The target is a bacterial putative toxin-antitoxin system toxin component of the PIN family.

Target sequence: MNTVPKEKKVKVVLDTNIIISGLIFQGKQRQVLNLFYKGSITVCISSPILKELSGVLYKKFNWDRKRIHNIIVKIGNKAILVNPREKISAVKEDADNRILECALESHCQFILSGDKKHLLPLKQYKGIRILSTAEFLKII

Starting nanobody, numbered sequentially along the chain: QVQLVESGGGLVQVGGSLRLSCVVSGSVNSLNLIGWYRQAPGKRREMVADIIGGDDPGYAGSVKGRFTISRDNAKKTSYLQMNNVKPEDTGVYYCRLITLYVYWGQGTQVTVSS

Predicted complex (target, then binder):
Amino acid sequence: MNTVPKEKKVKVVLDTNIIISGLIFQGKQRQVLNLFYKGSITVCISSPILKELSGVLYKKFNWDRKRIHNIIVKIGNKAILVNPREKISAVKEDADNRILECALESHCQFILSGDKKHLLPLKQYKGIRILSTAEFLKII
Amino acid sequence: QVQLVESGGGLVQVGGSLRLSCVVSGSVNSLNLIGWYRQAPGKRREMVADIIGGDDPGYAGSVKGRFTISRDNAKKTSYLQMNNVKPEDTGVYYCRLITLYVYWGQGTQVTVSS
């Protein structure tokens, strides 16, 4: 009998700043994006996160719209796009609430964040662990 | 090739104690993120406890102070010590290991009786 359950790749939600740092700089965040691009981990994302990503790349990093479009398509084609049905107001910062609701909708195992003020101090949200990129890379 | 086998479940009286074990087999270098989840009938599977890295245990609020998770890397085994059990602790307890993949055991039944 060969009814062994198939293992599933770990699913993560990335804080917007993790994605930005991985796109712009060398380092641990880039390593996580590389795992995602090669299919070693599954990334879940939502339209609010993609919108924030686009806005920051445009306004703060001066990417032109064609370059932003290309990266949004690349990420969107590879990631699992979820549409959160539940609105979350668990923390003060609204962008962090969009991360939490994406994570809850996707049933991911981890949220990766560098936010030492709001997200990381929670340690977890409804059974979803919140880790720094360094902590995540040490585990896998 | 990775398999998780839980054991140690059974019937326990309210206020009593029980120790669950999860033996991991297969090609696994470490148990850097191993944990325990439980599911009562008609409810979602919920986190009970986990260990990240060497010595960073985490607990659900409902079990903090009563349950202790531990790990023996040489035996590739995780333990969940359940003390002062309550009726709401009844359910199927699952071991979970995360590497690049998520592995679950088959579960072990714990029933708390008055």
């Amino acid at each position: 009998m060969n009814t062994v359950p198939k293992e599933k790749k770990v699913k993560v939600v990335l804080d917007t700043n993790i994605i930005i740092s991985g796109l712009i700089f060398q380092g641990k965040q880039r390593q996580v994006l590389n795992l995602f691009y090669k299919g070693s981990i599954t990334v879940c994302i939502s339209s609010p996160i993609l919108k924030e990503l686009s806005g920051v790349l445009y306004k703060k990093f001066n990417w032109d719209r064609k370059r932003i479009h290309n990266i949004i398509v690349k990420i969107g084609n590879k990631a699992i796009l979820v549409n959160p049905r539940e609105k979350i107001s668990a923390v003060k910062e609204d962008a962090d609430n969009r991360i939490l609701e994406c994570a809850l909708e996707s049933h991911c195992q981890f949220i990766l964040s560098g936010d030492k003020k709001h997200l990381l101090p929670l340690k977890q949200y409804k059974g979803i662990r919140i880790l720094s990129t360094a902590e995540f890379l040490k585990i896998i | 090739q990775v398999q998780l086998v839980e054991s140690g479940g059974g019937l326990v009286q309210v206020g009593g104690s029980l120790r669950l074990s999860c033996v991991v087999s297969g090609s696994v270098n470490s148990l850097n993120l191993i944990g325990w989840y439980r599911q009562a009938p008609g409810k979602r599977r919920e986190m009970v406890a986990d260990i990240i890295g060497g010595d960073d245990p985490g607990y659900a609020g409902s079990v903090k102070g009563r349950f202790t998770i531990s790990r023996d890397n040489a035996k590739k085994t995780s333990y969940l010590q359940m003390n002062n059990v309550k009726p709401e602790d009844t359910g199927v307890y699952y071991c979970r290991l995360i590497t690049l993949y998520v592995y679950w055991g088959q579960g072990t039944q714990v029933t708390v009786s008055s």

Every structure and outcome here comes from computation rather than measurement.

## Variant 1: N32F

As a result of N32F, predicted affinity toward the target is lost. The mutation swaps a small amide in the binder's CDR1 loop for an aromatic ring. Neither the start nor the variant has a reliable pose, so contacts cannot explain the drop.

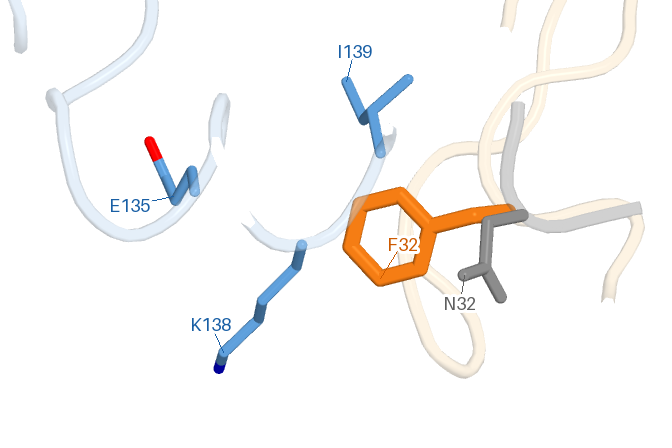
N32F near target E135, K138 and I139, with the old side chain gray, the new one orange and target residues blue. Only one of the repeated predictions is pictured each time, with dashes for its possible hydrogen bonds; the description keeps to bonds found in a majority of the models.

## Variant 2: I52R and Y103G

The I52R, Y103G variant is expected to bind less strongly than the running best, still the starting design. CDR2 gains a positive charge and CDR3 loses a ring, but the binder's placement stays too uncertain to interpret.

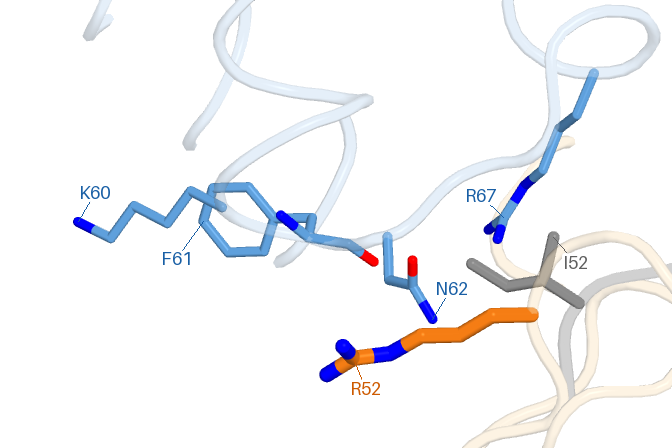
I52R with target K60, F61, N62 and R67, the old binder overlaid on the new pose.

## Variant 3: Y59R and L100S

The Y59R, L100S variant shows poorer predicted binding. Both mutations, in CDR2 and CDR3 respectively, make the surface more polar. Again there is no dependable complex to supply a reason.

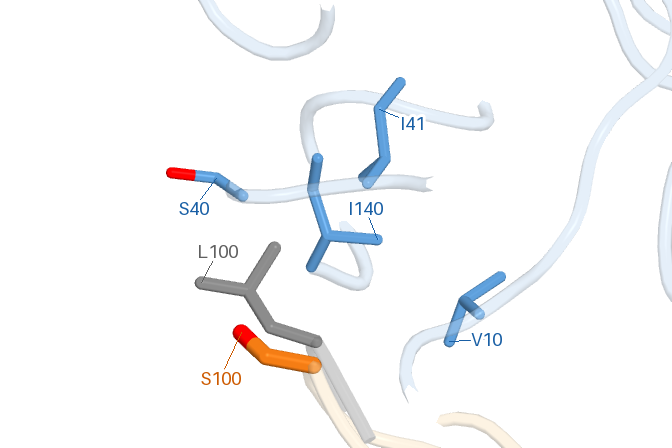
L100S with target V10, S40, I41 and I140.

## Variant 4: D50N, Y101T and Y103D

Next come D50N, Y101T and Y103D. Predicted verdict: loss. CDR2 gives up a charge and CDR3 two aromatic rings, and the pose remains unresolved.

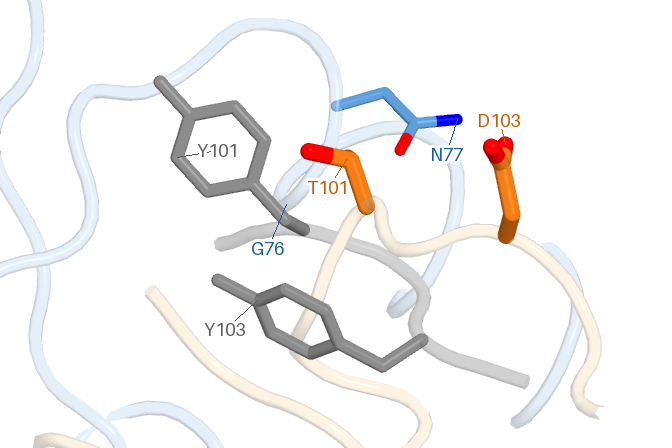
Y101T and Y103D with target G76 and N77, the old binder overlaid on the new pose.

## Variant 5: N29S, G58A and L100K

With N29S, G58A and L100K, predicted affinity rises sharply, and all three carry forward in a new running best.

A credible pose now appears. In CDR3, K100 forms a backbone-to-backbone hydrogen bond with target V10. A58 in CDR2 grazes target Q124 and R129, while S29 in CDR1 makes no consistent contact. Alanine may steady CDR2 by replacing a flexible glycine, but no single mutation can take the credit.

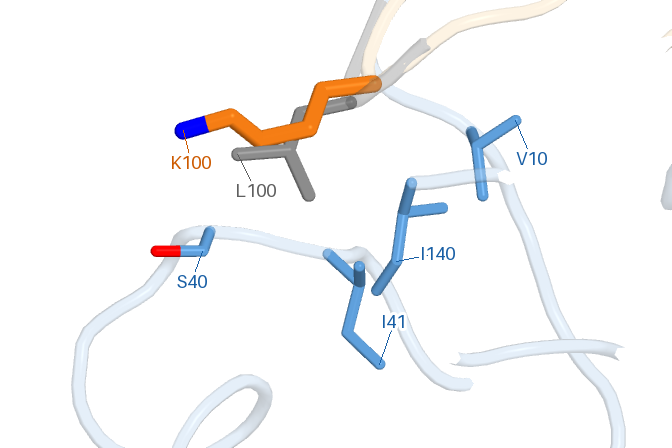
L100K with target V10, S40, I41 and I140.

## Variant 6: N32F and K100R

In the prediction, the N32F, K100R variant binds far less strongly than the running best. R100 keeps the backbone bond and adds contact with target S40. F32 rests against target K138 and I139, but lacks the hydrogen bond that N32 makes to the K138 backbone. Losing that polar anchor is a plausible cause.

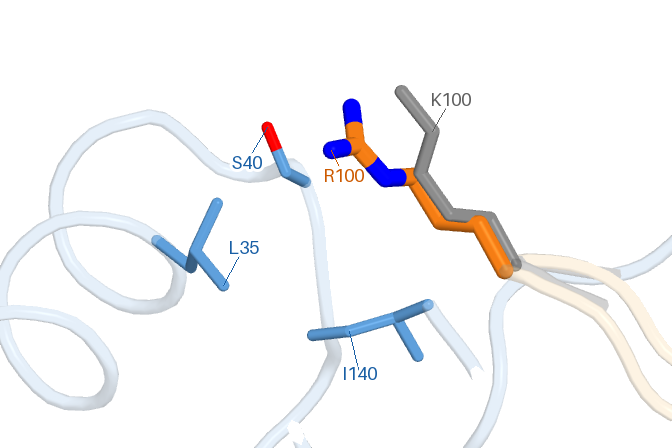
K100R with target L35, S40 and I140.

## Variant 7: I98R and Y101W

The I98R, Y101W variant shows much poorer modelled binding. In the running best, CDR3's I98 sits against target Q109 and F110, and Y101 lies along target E7, K8 and K9. The variant has no reliable pose, perhaps because a long, charged arginine fits badly where isoleucine meets an aromatic ring.

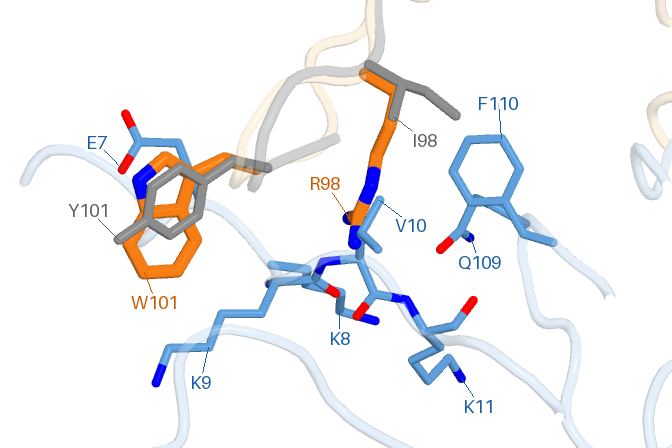
I98R and Y101W overlaid on the earlier pose, with target E7 through K11, Q109 and F110.

## Variant 8: L33N and K100Y

For L33N with K100Y, the computed verdict is a loss.

Y100 keeps the backbone bond and reaches target L35, S40, I41 and I140, while binder I52 and I98 pick up target L131 and V10 respectively. However, N33 retains only target I139, losing leucine's contact with F110. The framework also lets go: Y37 loses its hydrogen bond to target G127, and M47 leaves target Q124 and G127. These losses seem to outweigh the new packing.

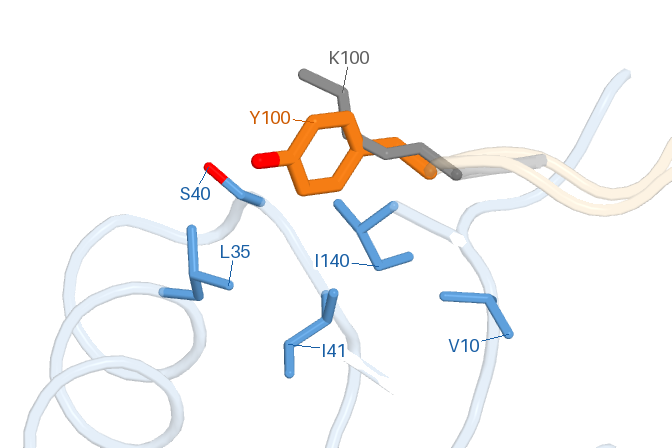
K100Y with target V10, L35, S40, I41 and I140.

## Variant 9: N32V, D56Q and P57W

As a result of N32V, D56Q and P57W, much predicted affinity is lost, and the pose becomes uncertain. In the running best, CDR2's D56 forms salt bridges with target K123 and R129, and the P57 backbone bonds to K123. Neutral glutamine cannot keep those bridges, nor can valine replace N32's side-chain hydrogen bond. Either loss could matter, as could tryptophan's bulk.

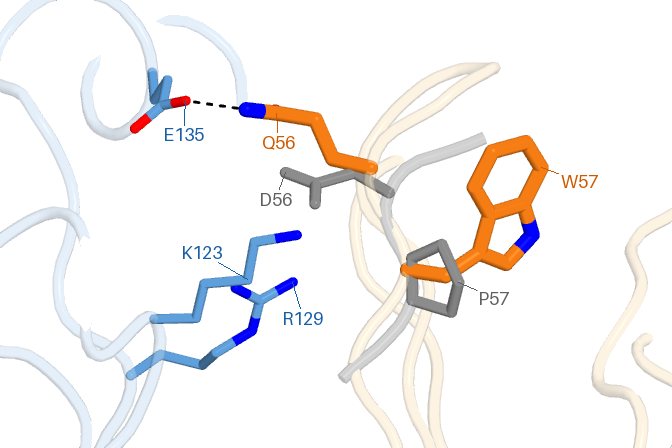
D56Q and P57W with target K123, R129 and E135.

## Variant 10: I52T

The I52T variant is predicted to bind more strongly than the running best, and replaces it.

I52 leans on target R129 and I139, whereas T52 only brushes R129. Nearby, binder A58 settles against target Q124 and R129, although binder V102 loses contact with target V10. A smaller, polar side chain may suit the charged surroundings and let CDR2 seat better.

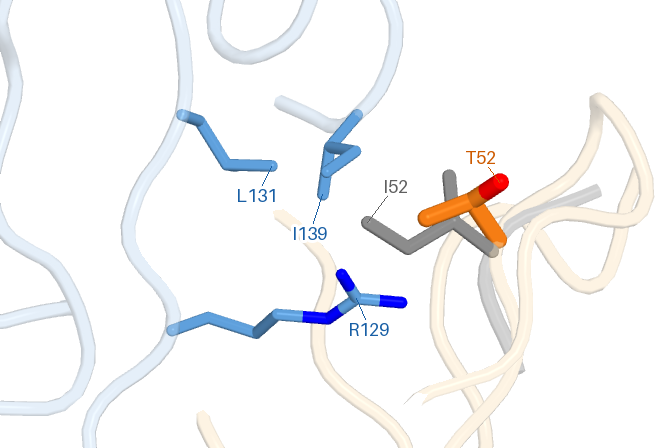
I52T with target R129, L131 and I139.

## Variant 11: T52G and V102I

The T52G, V102I variant shows far poorer predicted binding. The contacts do not explain it: G52 still grazes target R129, and I102 keeps valine's contacts with target K8 and Q109 while adding V10. Glycine may make CDR2 too flexible.

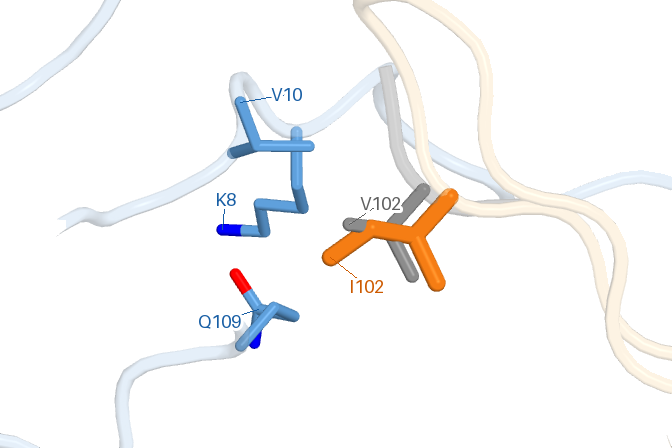
V102I with target K8, V10 and Q109.

## Variant 12: D50G, I51Q and V102P

D50G, I51Q and V102P go in together. Predicted verdict: a large loss, with no trustworthy pose.

Glycine removes D50's salt bridge to target R129. Proline has no backbone NH, so it may disrupt the main-chain hydrogen bond between binder V102 and target K8. I51 only skims R129, making its part harder to judge.

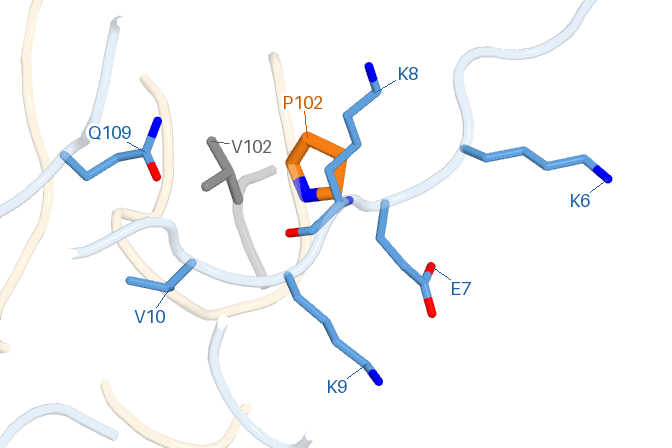
V102P overlaid on the earlier pose, with target K6 through V10 and Q109.

## Variant 13: N32D and I51L

With N32D and I51L, computed affinity falls steeply and the pose is no longer reliable. In the running best, N32 hydrogen-bonds to the backbone of target K138 and I139. Aspartate has a similar shape, but is charged and lacks the amide's donor group. That looks a likelier cause than the conservative change at the marginal I51, though the two are not separated.

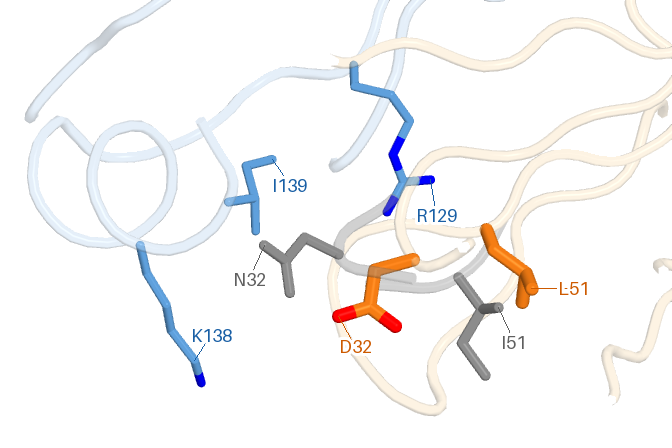
N32D and I51L with target R129, K138 and I139.

## Variant 14: L31N and K100F

The L31N, K100F variant is expected to bind more strongly than the running best, and both mutations carry forward.

F100 keeps the backbone bond to target V10 and lays its ring against L35, S40, I41 and I140, a mostly hydrophobic patch that should suit it better than lysine. N31 lightly touches target K138 and I139. Binder I98 gains target V10, while N32 stops packing against target I139 and A58 against target Q124.

Tyrosine reaches the same patch in variant 8, but here L33 and the framework contacts survive. The ring probably helps, though L31N may contribute.

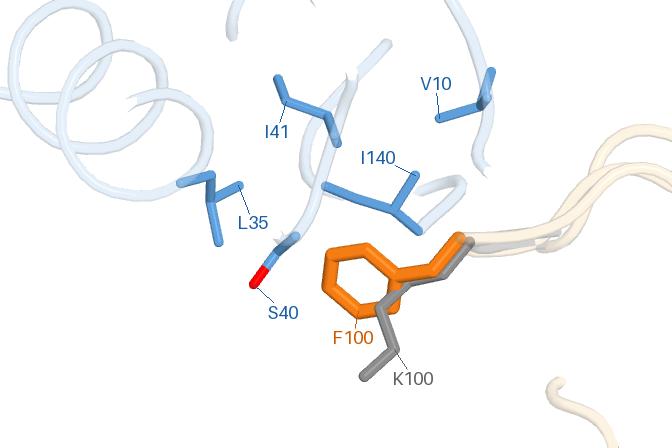
K100F with target V10, L35, S40, I41 and I140.

## Variant 15: P57A and F100L

The P57A, F100L variant shows essentially unchanged predicted binding and is not kept. A57 preserves the backbone bond to target K123. L100 loses target L35 and I41 but holds V10, S40 and I140, so a smaller hydrophobic residue may suffice. Since the start also has leucine here, lysine may not be what drives the gain in variant 5.

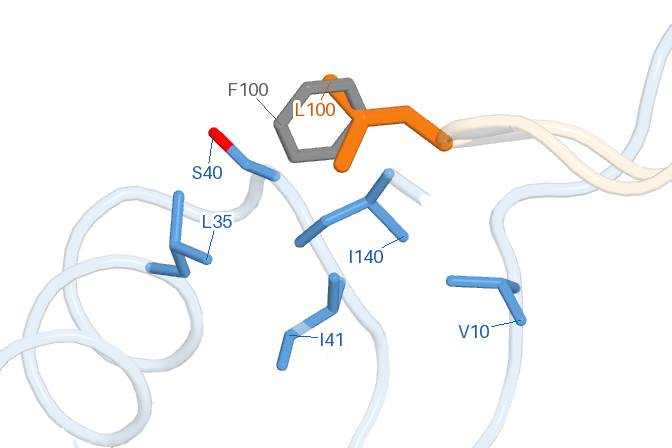
F100L with target V10, L35, S40, I41 and I140.

## Variant 16: N32Y and L33P

For N32Y with L33P, the predicted verdict is a heavy loss. Both new residues touch target I139, but N32's hydrogen bond to its backbone and L33's contact with target F110 disappear. Binder A58 also leaves target R129. Proline may distort CDR1 as well.

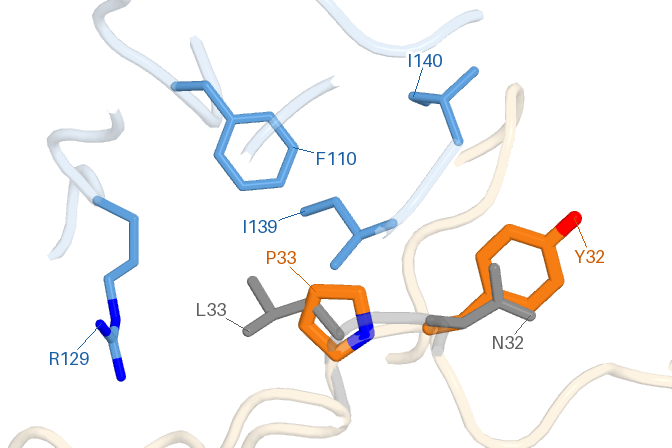
L33P and N32Y with target F110, R129, I139 and I140.

## Variant 17: N32T, L33Y and T99D

As a result of N32T, L33Y and T99D, modelled affinity drops a long way. T32 merely grazes target I139, without the hydrogen bond. Y33 keeps leucine's contacts and adds target R129, while D99 stays as peripheral as threonine. Binder Y37 and A58 lose their holds on target G127 and R129. The missing hydrogen bonds may cost more than the larger ring returns.

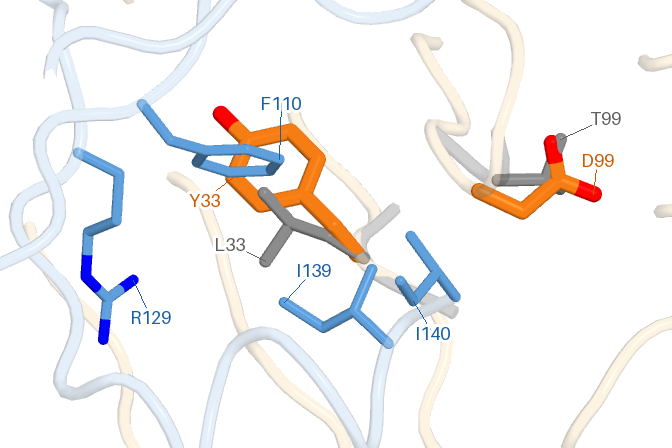
L33Y and T99D with target F110, R129, I139 and I140.

## Variant 18: Y59D, Y101W and Y103F

The Y59D, Y101W, Y103F variant is predicted to bind about as strongly as the running best, which stays in place.

D59 keeps the backbone bond to target Q124, W101 retains target K8 and K9 but not E7, and F103 still meets E7. Binder L33 loses target I139. Tolerance of W101 here points toward I98R as the trouble in variant 7.

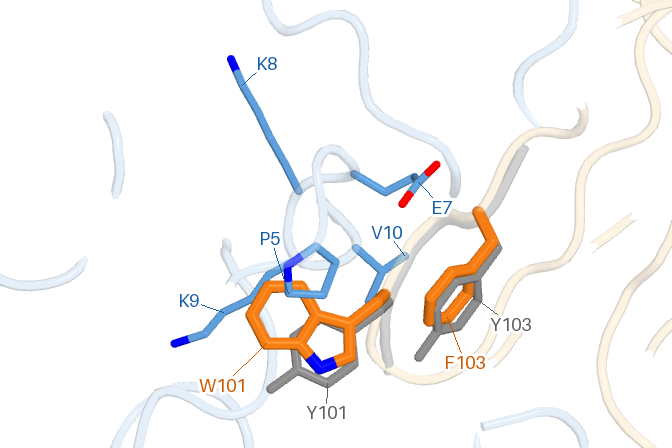
Y101W and Y103F with target P5 and E7 through V10.

## What this target wants

The overall best is variant 14, which differs from the start by N29S, L31N, I52T, G58A and L100F. It has a confidently modelled interface and far better predicted binding.

Final sequence: QVQLVESGGGLVQVGGSLRLSCVVSGSVSSNNLIGWYRQAPGKRREMVADITGGDDPAYAGSVKGRFTISRDNAKKTSYLQMNNVKPEDTGVYYCRLITFYVYWGQGTQVTVSS

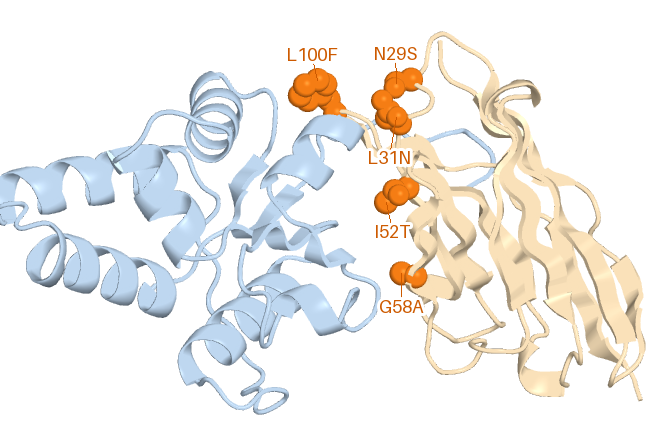
The final complex, with the target pale blue, the binder pale orange and side chains that differ from the start as orange spheres.

In CDR3, the predictions favor a backbone that pairs with target V10 and K8 through binder positions 100 and 102. They also favor phenylalanine or leucine at 100, isoleucine at 98 against target F110, and aromatics at 101 and 103.

In CDR2, they favor D50 and D56 facing target R129, with D56 also reaching K123, and a small polar threonine at 52. Binder positions 57 and 59 bond through the backbone and appear more forgiving. In CDR1, N32 supplies a hydrogen bond to the target backbone and L33 covers target F110. Framework Y37 and M47 complete the interface around target G127.

The predictions argue against replacing binder N32, since every variant that does so fares worse, though usually alongside other mutations. With the same caveat, they disfavor removing the acids at 50 and 56, or placing arginine at 98, glycine at 52, or proline at 33 or 102.